Side-chain replacements in an antibody Fv against a carboxypeptidase regulatory-like domain

A methionine, with its flexible, sulfur-bearing side chain, stands at the very tip of the target chain and begins one of the strands of the site examined here. The target was a carboxypeptidase regulatory-like domain-containing protein from Eubacteriales, of which the sequence may represent a single domain.

Target sequence: MAYAVIKGLVRDTSRAPVREAVVILERLVPVYNEDLQEEDFSGVYLGHTLTNRYGEFCFPVSDRTSTYRIKVFDNGHGEGRLQ

Starting antibody Fv: VH: QVQLPESGPRLVKPSETLSLTCSVSGELVSGLLQFWTWIRQHPGKGLEWIGNIFQSGFIEYSPSLKTRLTISIDTSKNQFYLRLNSATAADTAVYYCARLSPREIYDGTYYFGMDVWGQGTTVTVSS VL: DIVMTQSPLSLPVTPGEPASISCRSSQSLLDSDGASLLDWYLQKPGQSPQLLIYLASNRFSGVPDRFSGSGSGTYFTLKISRVEAEDVGVYYCMQNVQLPPTFGQGTKVEIK

Here is the predicted structure of the unmutated complex.
């Protein structure tokens, strides 16, 4: 099976890995904003994962033609989850 | 080196749940670029793909089995699992777990092949 | 689903002879970069399947040079230049271009 792999690292400002951060994968779908007469985006949720003890994450995607967005949320500060 | 023994009951009654465990040794199931897969081999038929699980919990199921199928992973035990509900005689097979390993085709695109297989376990669903 | 059709289904051989197995897909196995997403597996008697050839023509690590794969698109061939006794078993082709991945029916190679 052929996949494109979206991977990365999550670190804080001291460059320490951020463990169990929530990482969300979205597919961006273009939409036209008639009021602004410009192209914009709508994000379609595809899934989420948690970073490992090294701050690492991966998403395999089989649709290599789409544009994707990564959102990162750090659980450790008690704020709400991603919106 | 890497070994993937399958285990579970050899005999399952119709309508009950078929449950199997793949115990991974020589490698962590939580590896960053790791897919783990279940495959079965029917008597007198060929091989059939069941599903894949990525360590993050991302899962792909065979469409023909999807409504009855659960694949899961337990990183603390270094194991992944197959549950197939509502078993019938058609589920009688040898079940294999396998490692899907990446080969980079070009920048950022990977091909995954089943390069390590378990020894297989026979499950009979008796009618 | 992509249907994979192998021929022949049974192939008795004499040691030292060449052997050839074909695999045909109901749809193209080319990806967007021109690679053919087809693998060959061998299942020796009493063993699990083992990977022989990936991406139509690449020998997996440890596979002897007498094995070669060729083909593109919808028609593929596995060749054994000189069959040895250890080469007996069932050979399967498998497509990996779309879900679900699907296998051919198998070709049983045996010494006659």
């Amino acid at each position: 099976m052929a996949y494109a792999v979206i991977k990365g690292l999550v670190r804080d400002t001291s460059r320490a890995p951020v463990r169990e951060a929530v990482v969300i994968l979205e597919r961006l779908v273009p939409v036209y904003n008639e009021d602004l007469q410009e192209e914009d985006f709508s994000g379609v949720y595809l899934g989420h994962t948690l970073t490992n003890r090294y701050g690492e994450f991966c998403f395999p995607v089989s649709d290599r033609t789409s544009t994707y967005r990564i959102k990162v949320f750090d659980n450790g500060h008690g704020e709400g989850r991603l919106q | 080196q890497v070994q993937l023994p399958e285990s579970g009951p050899r005999l399952v009654k119709p309508s009950e749940t078929l449950s199997l465990t793949c115990s991974v040794s020589g490698e962590l199931v939580s590896g960053l670029l790791q897919f783990w897969t279940w495959i079965r081999q029917h008597p007198g038929k060929g091989l059939e793909w069941i599903g894949n699980i990525f360590q993050s919990g991302f899962i792909e199921y065979s469409p023909s089995l999807k409504t009855r199928l659960t694949i899961s992973i337990d990183t603390s035990k270094n194991q992944f699992y197959l549950r197939l509900n509502s078993a019938t005689a058609a589920d009688t097979a040898v079940y294999y777990c396998a490692r899907l390993s990446p080969r980079e085709i070009y920048d950022g695109t990977y091909y995954f092949g089943m390069d390590v297989w378990g020894q297989g376990t026979t499950v009979t669903v008796s009618s | 689903d992509i249907v994979m059709t192998q021929s022949p289904l049974s192939l008795p051989v004499t040691p030292g002879e060449p052997a050839s197995i074909s695999c045909r897909s109901s749809q193209s196995l080319l990806d967007s970069d021109g690679a053919s997403l087809l693998d060959w597996y061998l299942q020796k008697p009493g063993q699990s399947p083992q990977l022989l050839i990936y991406l139509a023509s690449n020998r997996f690590s440890g596979v002897p040079d007498r094995f070669s794969g060729s083909g593109s698109g919808t028609y593929f061939t596995l060749k054994i230049s000189r069959v040895e006794a250890e080469d007996v078993g069932v050979y399967y082709c498998m497509q990996n271009v779309q879900l679900p991945p699907t296998f051919g029916q198998g070709t049983k190679v045996e010494i006659k």

All structures were predicted, and every statement about binding rests on computed assessments of their interfaces, not on measurement. Binder residues carry the prefix H: (heavy chain) or L: (light chain) and are numbered sequentially along each chain, while unprefixed residues belong to the target. Each step modified the best design so far, the incumbent, and was judged against it.

Step 1. The replacement H:E60M exchanged an acidic CDR-H2 side chain for a nonpolar one of similar length. The starting design had no reliable pose, so the glutamate had no assignable partners. Predicted affinity declined from that of the incumbent. The variant also lacked a dependable pose, and any role for the lost carboxylate remained conjecture.

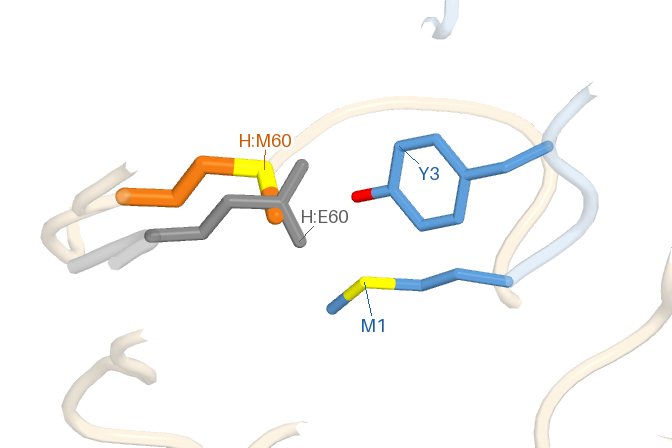
H:E60M beside target M1 and Y3, with the old side chain in gray, the new one in orange and target residues in blue. The close-ups each come from a single predicted structure, whose polar contacts are dashed; the description keeps to bonds found in a majority of the models.

Step 2. H:S56T added a methyl group to a CDR-H2 serine whose contacts were unknown. The model indicated essentially unaltered binding to the target. The placement of the complex remained uncertain, and the serine was retained.

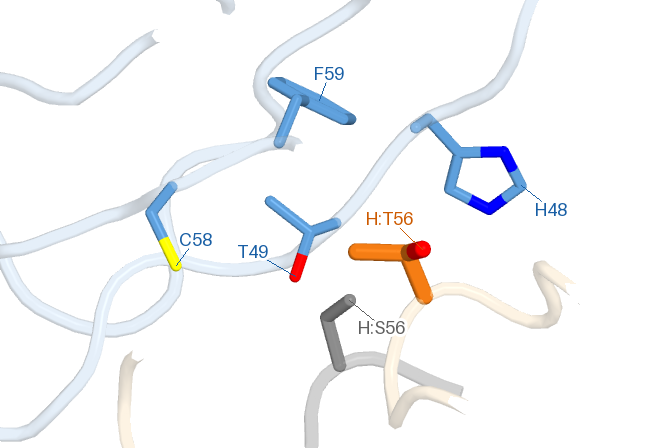
H:S56T with target H48, T49, C58 and F59.

Step 3. H:E60D shortened the CDR-H2 glutamate, still without known partners, while preserving its charge. This variant was predicted to be much the same as the incumbent in binding and was not kept. No trustworthy pose emerged, although the contrast with methionine suggested that the charge might matter.

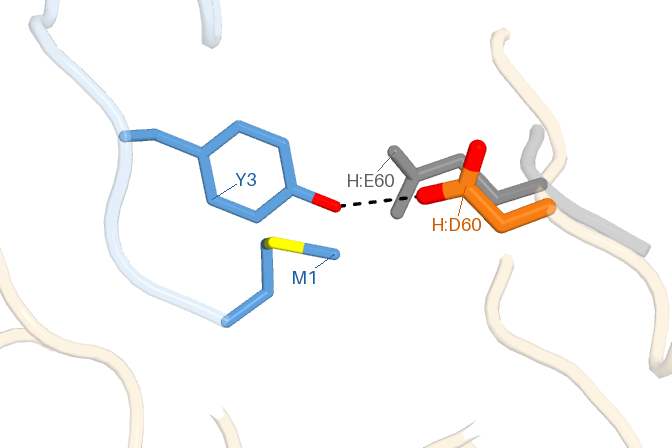
H:E60D with target M1 and Y3.

Step 4. H:Y110P in CDR-H3 was combined with L:P101G in CDR-L3, neither original residue having defined contacts. Carrying both, the binder formed a weaker modelled interaction than the incumbent did, and its pose stayed unresolved. Proline removes a backbone hydrogen-bond donor and glycine loosens a loop, so either replacement could have been responsible.

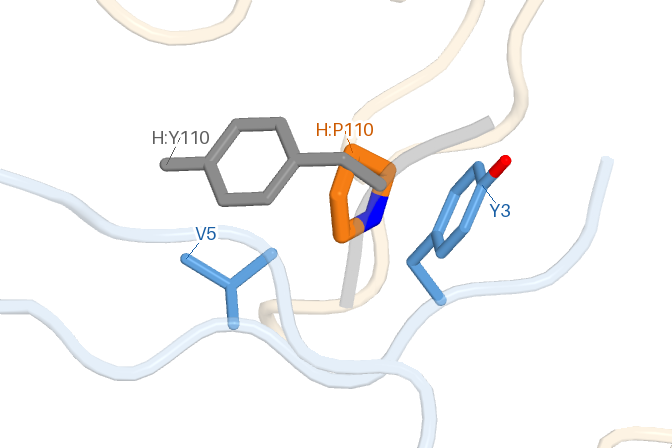
H:Y110P with target Y3 and V5, the old binder superimposed on the new pose.

Step 5. H:F112V put a small branched side chain in place of a CDR-H3 phenylalanine with no established partners. In silico, the variant's affinity was on par with that of the incumbent, which was retained. No reliable structure was available to explain this tolerance.

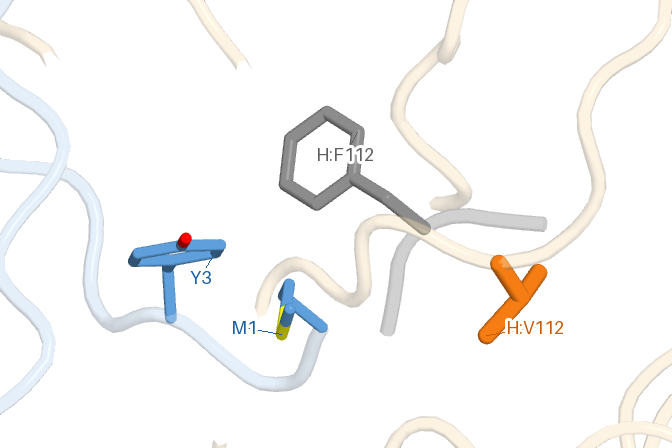
H:F112V with target M1 and Y3.

Step 6. H:L32Q introduced a polar amide at a CDR-H1 leucine whose surroundings were undetermined. The affinity prediction marked a decline from the incumbent. The variant could not be placed with confidence, so a preference for a hydrophobic residue was only a tentative reading.

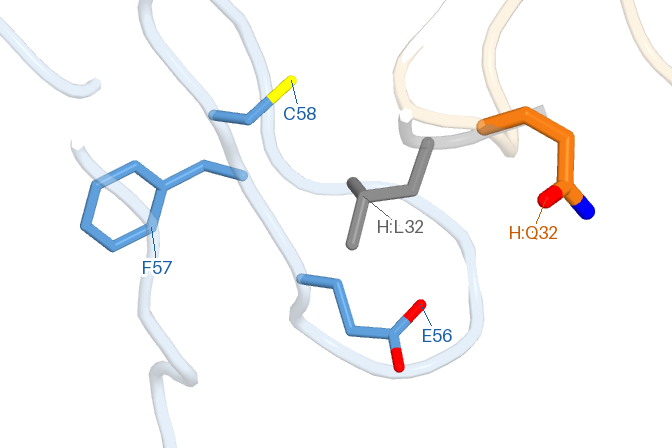
H:L32Q with target E56, F57 and C58.

Step 7. H:S56N and H:Y110I together changed a hydroxyl to an amide and an aromatic side chain to an aliphatic one, at positions without assigned contacts. The model reported impaired binding to the target. The pose was again uncertain, and the effects of the two replacements could not be separated.

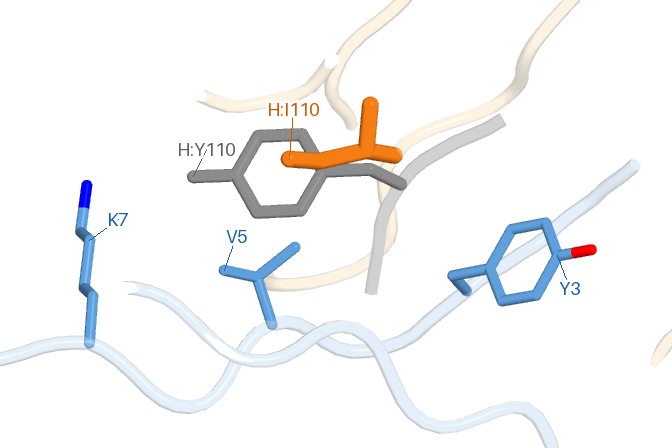
H:Y110I with target Y3, V5 and K7.

Step 8. H:F112M exchanged the CDR-H3 phenylalanine, its contacts still undefined, for a flexible hydrophobic residue. The variant was computed to bind about as well as the incumbent and was set aside. It did yield a pose, in which the methionine formed a main-chain hydrogen bond with M1 and lay against Y3. Like valine, it suggested that the ring was dispensable in this background.

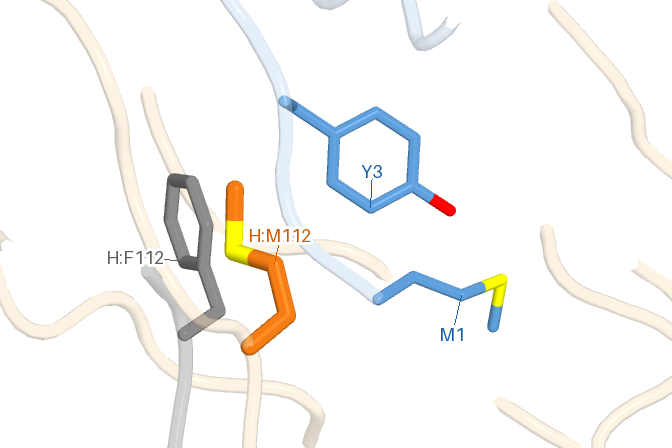
H:F112M with target M1 and Y3.

Step 9. H:G108R placed a long, positively charged side chain on a CDR-H3 glycine with no known partners. Carrying it, the binder formed a predicted interaction that roughly matched that of the incumbent, so the glycine stayed. The arginine only grazed Y3, A4 and V5, consistent with its adding little.

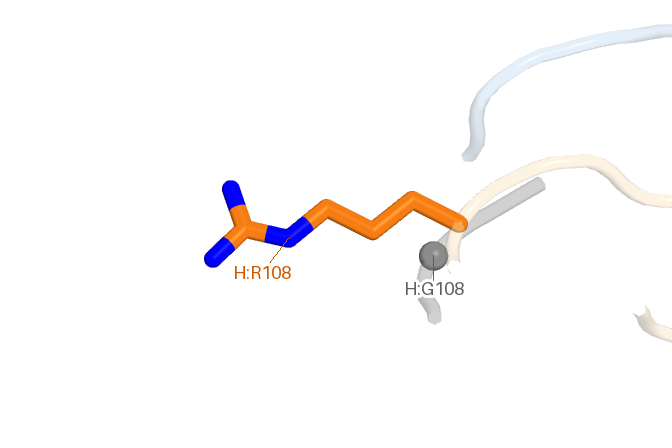
H:G108R, with no target residue near enough to be drawn.

Step 10. H:G108D gave the same glycine a short, negatively charged side chain. In silico, affinity improved, and the variant became the incumbent, with a pose from which contacts could be read. The aspartate itself merely brushed Y3, A4 and V5, which did not explain the gain. Since arginine had not helped, charge or a local effect on loop shape seemed likelier than the simple removal of glycine.

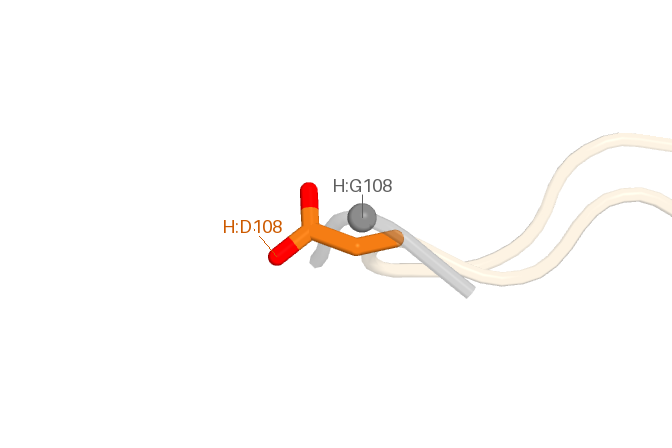
H:G108D, with no target residue within drawing distance.

Step 11. H:Y110F removed the hydroxyl from a tyrosine that paired with the backbone of Y3, rested on V5 and hydrogen-bonded to K7. Predicted affinity fell below that of the incumbent. The variant no longer had a reliable pose, which suggested that the hydroxyl, probably through K7, helped to hold CDR-H3 in register with the target strand.

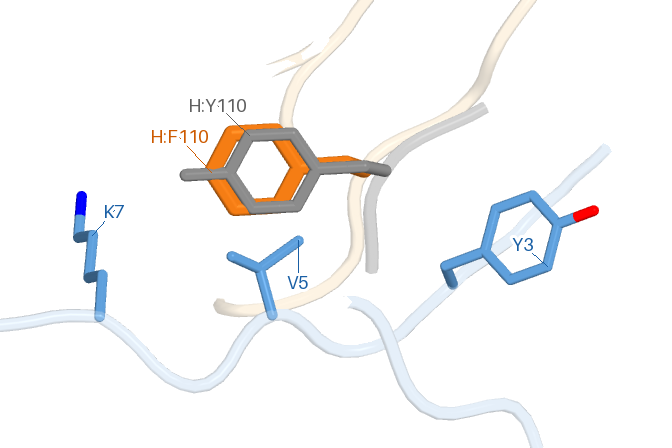
H:Y110F with target Y3, V5 and K7.

Step 12. H:L32G deleted the CDR-H1 side chain that lay against E56, F57 and C58. The model indicated impaired binding to the target. Glycine made no persistent contact, and the loss of buried nonpolar surface, perhaps with added loop mobility, was the likely cost.

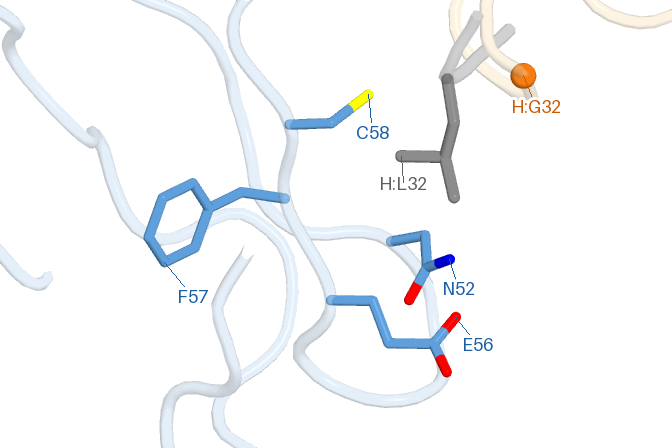
H:L32G with target N52, E56, F57 and C58.

Step 13. H:L32V offered that same patch, E56 to C58, a shorter hydrophobic residue in place of leucine. This variant was a weaker predicted binder than the incumbent, and its pose was uncertain. Together with glutamine and glycine, valine implied that the position needed both the reach and the nonpolar character of leucine.

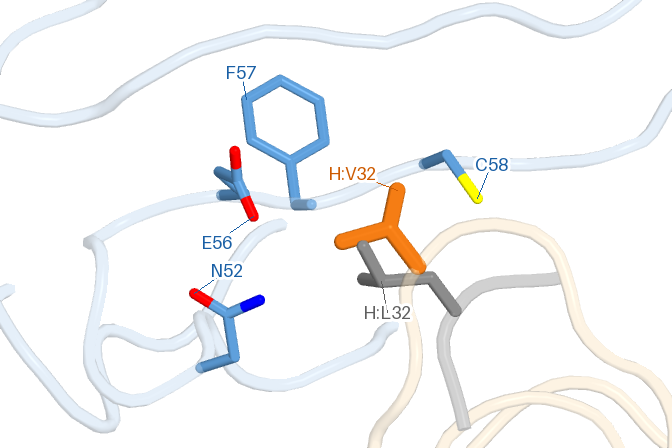
H:L32V with target N52, E56, F57 and C58.

Step 14. H:L100I moved the branch point of a CDR-H3 leucine that packed against M1. Carrying the isomer, the binder formed a weaker modelled interaction than the incumbent did. Isoleucine kept no stable contact with the target, and the packing of H:W49 on M1 and of H:E60 on Y3 also disappeared. New contacts from H:F58 to target L46 and G47, and from L:L37 to M1, evidently did not compensate. The fit around M1 therefore appeared to depend on shape as well as hydrophobicity.

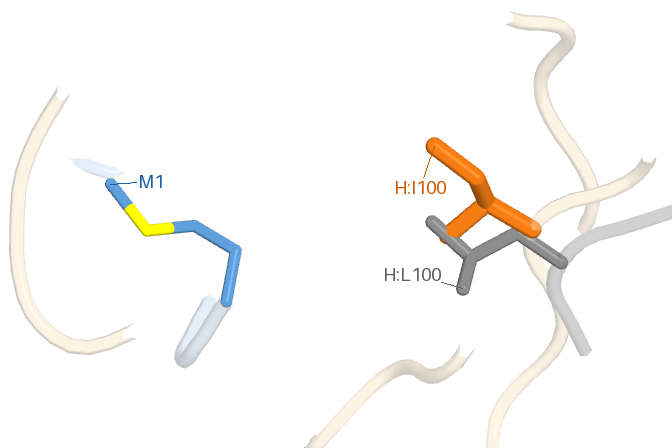
H:L100I with target M1.

Step 15. H:S56T was combined with H:T109Y. The CDR-H2 serine had shared a main-chain hydrogen bond with target H48 and touched F59, while the CDR-H3 threonine had hydrogen-bonded to and packed against R64. In silico, affinity improved greatly, and both replacements passed into the new incumbent. H:T56 kept the serine's contacts and added packing on H48 and T49. H:Y109 gave up the hydrogen bond but spread across A2, Y3, A4 and R64. Elsewhere, H:N52 gained a hydrogen bond to Y3, and H:F58 met V61 and S62. Broader packing plausibly explained the gain. H:S56T alone had been neutral, but in a different background, so neither replacement could take sole credit.

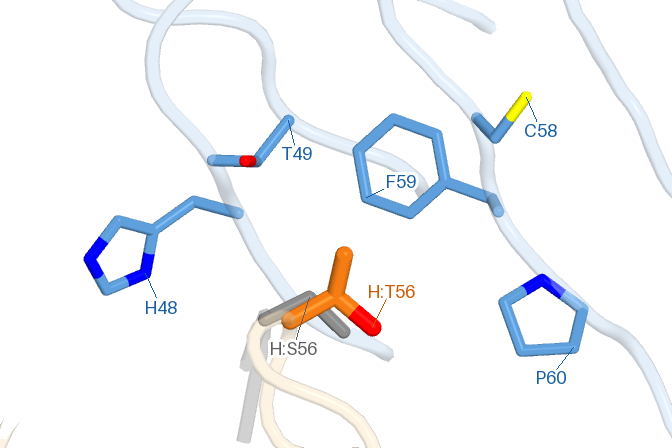
H:S56T with target H48, T49, C58, F59 and P60.

Step 16. H:E60D was repeated, now at a glutamate that both hydrogen-bonded to Y3 and packed against it. The affinity prediction showed a steep decline from the incumbent. Aspartate preserved the hydrogen bond but not the packing, and the bond from H:Q55 to T49 was lost as well. The same replacement had been neutral in step 3, so length probably became important once the interface was well defined.

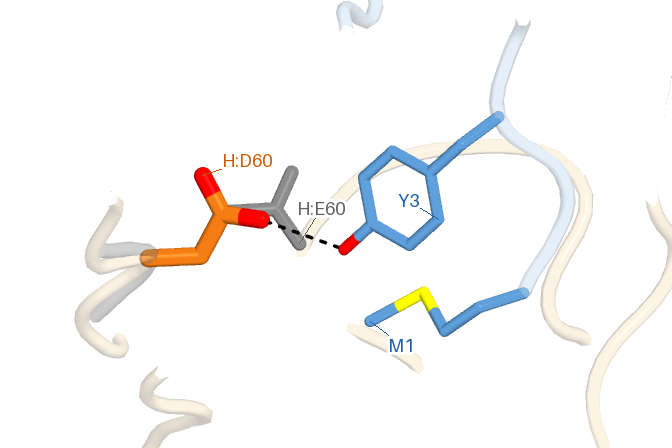
H:E60D with target M1 and Y3.

Step 17. L:N96S shortened a CDR-L3 asparagine that touched M1 and hydrogen-bonded to its backbone. The model reported improved binding to the target, and the variant became the incumbent. Serine retained both interactions, while H:L33 ceased to pack on V5 and H:F112 on M1. A smaller polar group may have accommodated the chain terminus more easily, but the contacts alone did not account for the improvement.

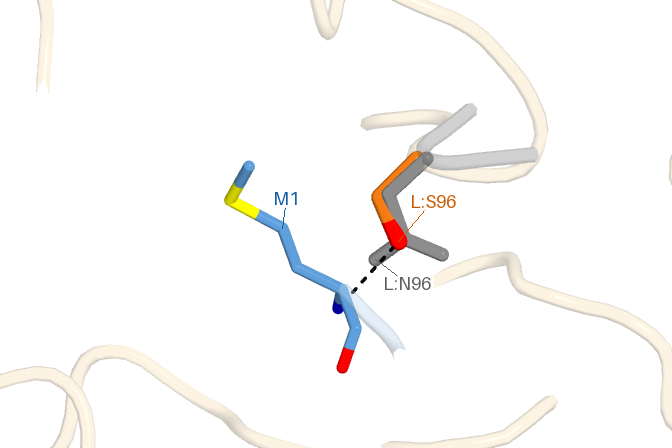
L:N96S with target M1.

Step 18. H:Q55T put a shorter, branched residue in place of the CDR-H2 glutamine that hydrogen-bonded to T49. This variant was predicted to be a weaker binder than the incumbent. Threonine scarcely reached H48 and T49, and renewed packing of H:L33 on V5 did not offset the change. The length of glutamine was presumably needed to make the hydrogen bond.

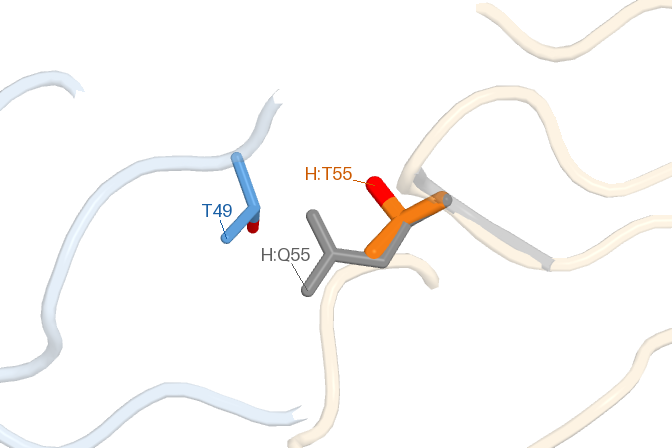
H:Q55T with target T49.

The best design overall was the incumbent from step 17, which carried H:S56T, H:G108D, H:T109Y and L:N96S. It was predicted to bind far better than the starting design, through a confidently modelled interface.

Final design: VH: QVQLPESGPRLVKPSETLSLTCSVSGELVSGLLQFWTWIRQHPGKGLEWIGNIFQTGFIEYSPSLKTRLTISIDTSKNQFYLRLNSATAADTAVYYCARLSPREIYDDYYYFGMDVWGQGTTVTVSS VL: DIVMTQSPLSLPVTPGEPASISCRSSQSLLDSDGASLLDWYLQKPGQSPQLLIYLASNRFSGVPDRFSGSGSGTYFTLKISRVEAEDVGVYYCMQSVQLPPTFGQGTKVEIK

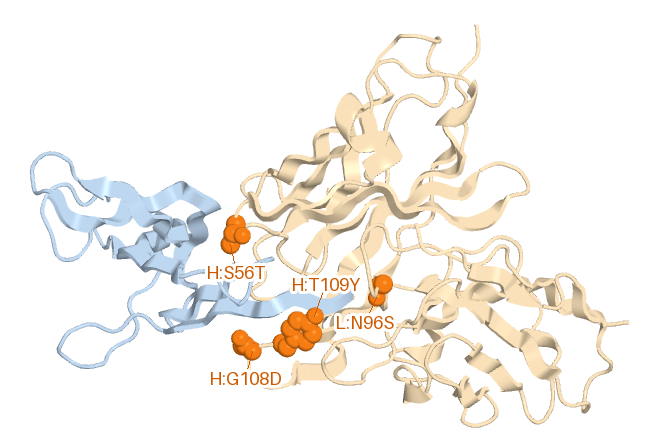
The final complex, with the target in pale blue, the binder in pale orange and the side chains that differ from the start as orange spheres.

Taken together, the predictions favored a binder that laid CDR-H3 along the target's first strand, with main-chain hydrogen bonds from H:D108 to V5, H:Y110 to Y3 and H:F112 to M1. Aspartate, which formed a salt bridge with R64 in the final model, was preferred to glycine or arginine at H:108. H:110 called for tyrosine, whose hydroxyl could reach K7. A broad aromatic residue at H:109 was favored in combination with threonine at H:56, where CDR-H2 paired with the backbone of H48.

Around this backbone pairing, the models favored enclosing M1 and Y3. M1 was held by the nonpolar H:L100, H:W49 and L:P101, with the small polar L:S96 bonded to its backbone. Y3 was met by the rings of H:F35, H:F58, H:Y109 and H:F112 and by hydrogen bonds from H:N52 and H:E60. Further along the site, the preferred residues were leucine at H:32, against E56, F57 and C58, and glutamine at H:55, reaching T49. The predictions argued against shortening H:L32, H:Q55 or H:E60, making H:32 polar or H:60 nonpolar, moving the branch of H:L100, and removing the hydroxyl of H:Y110, however conservative some of these replacements might appear.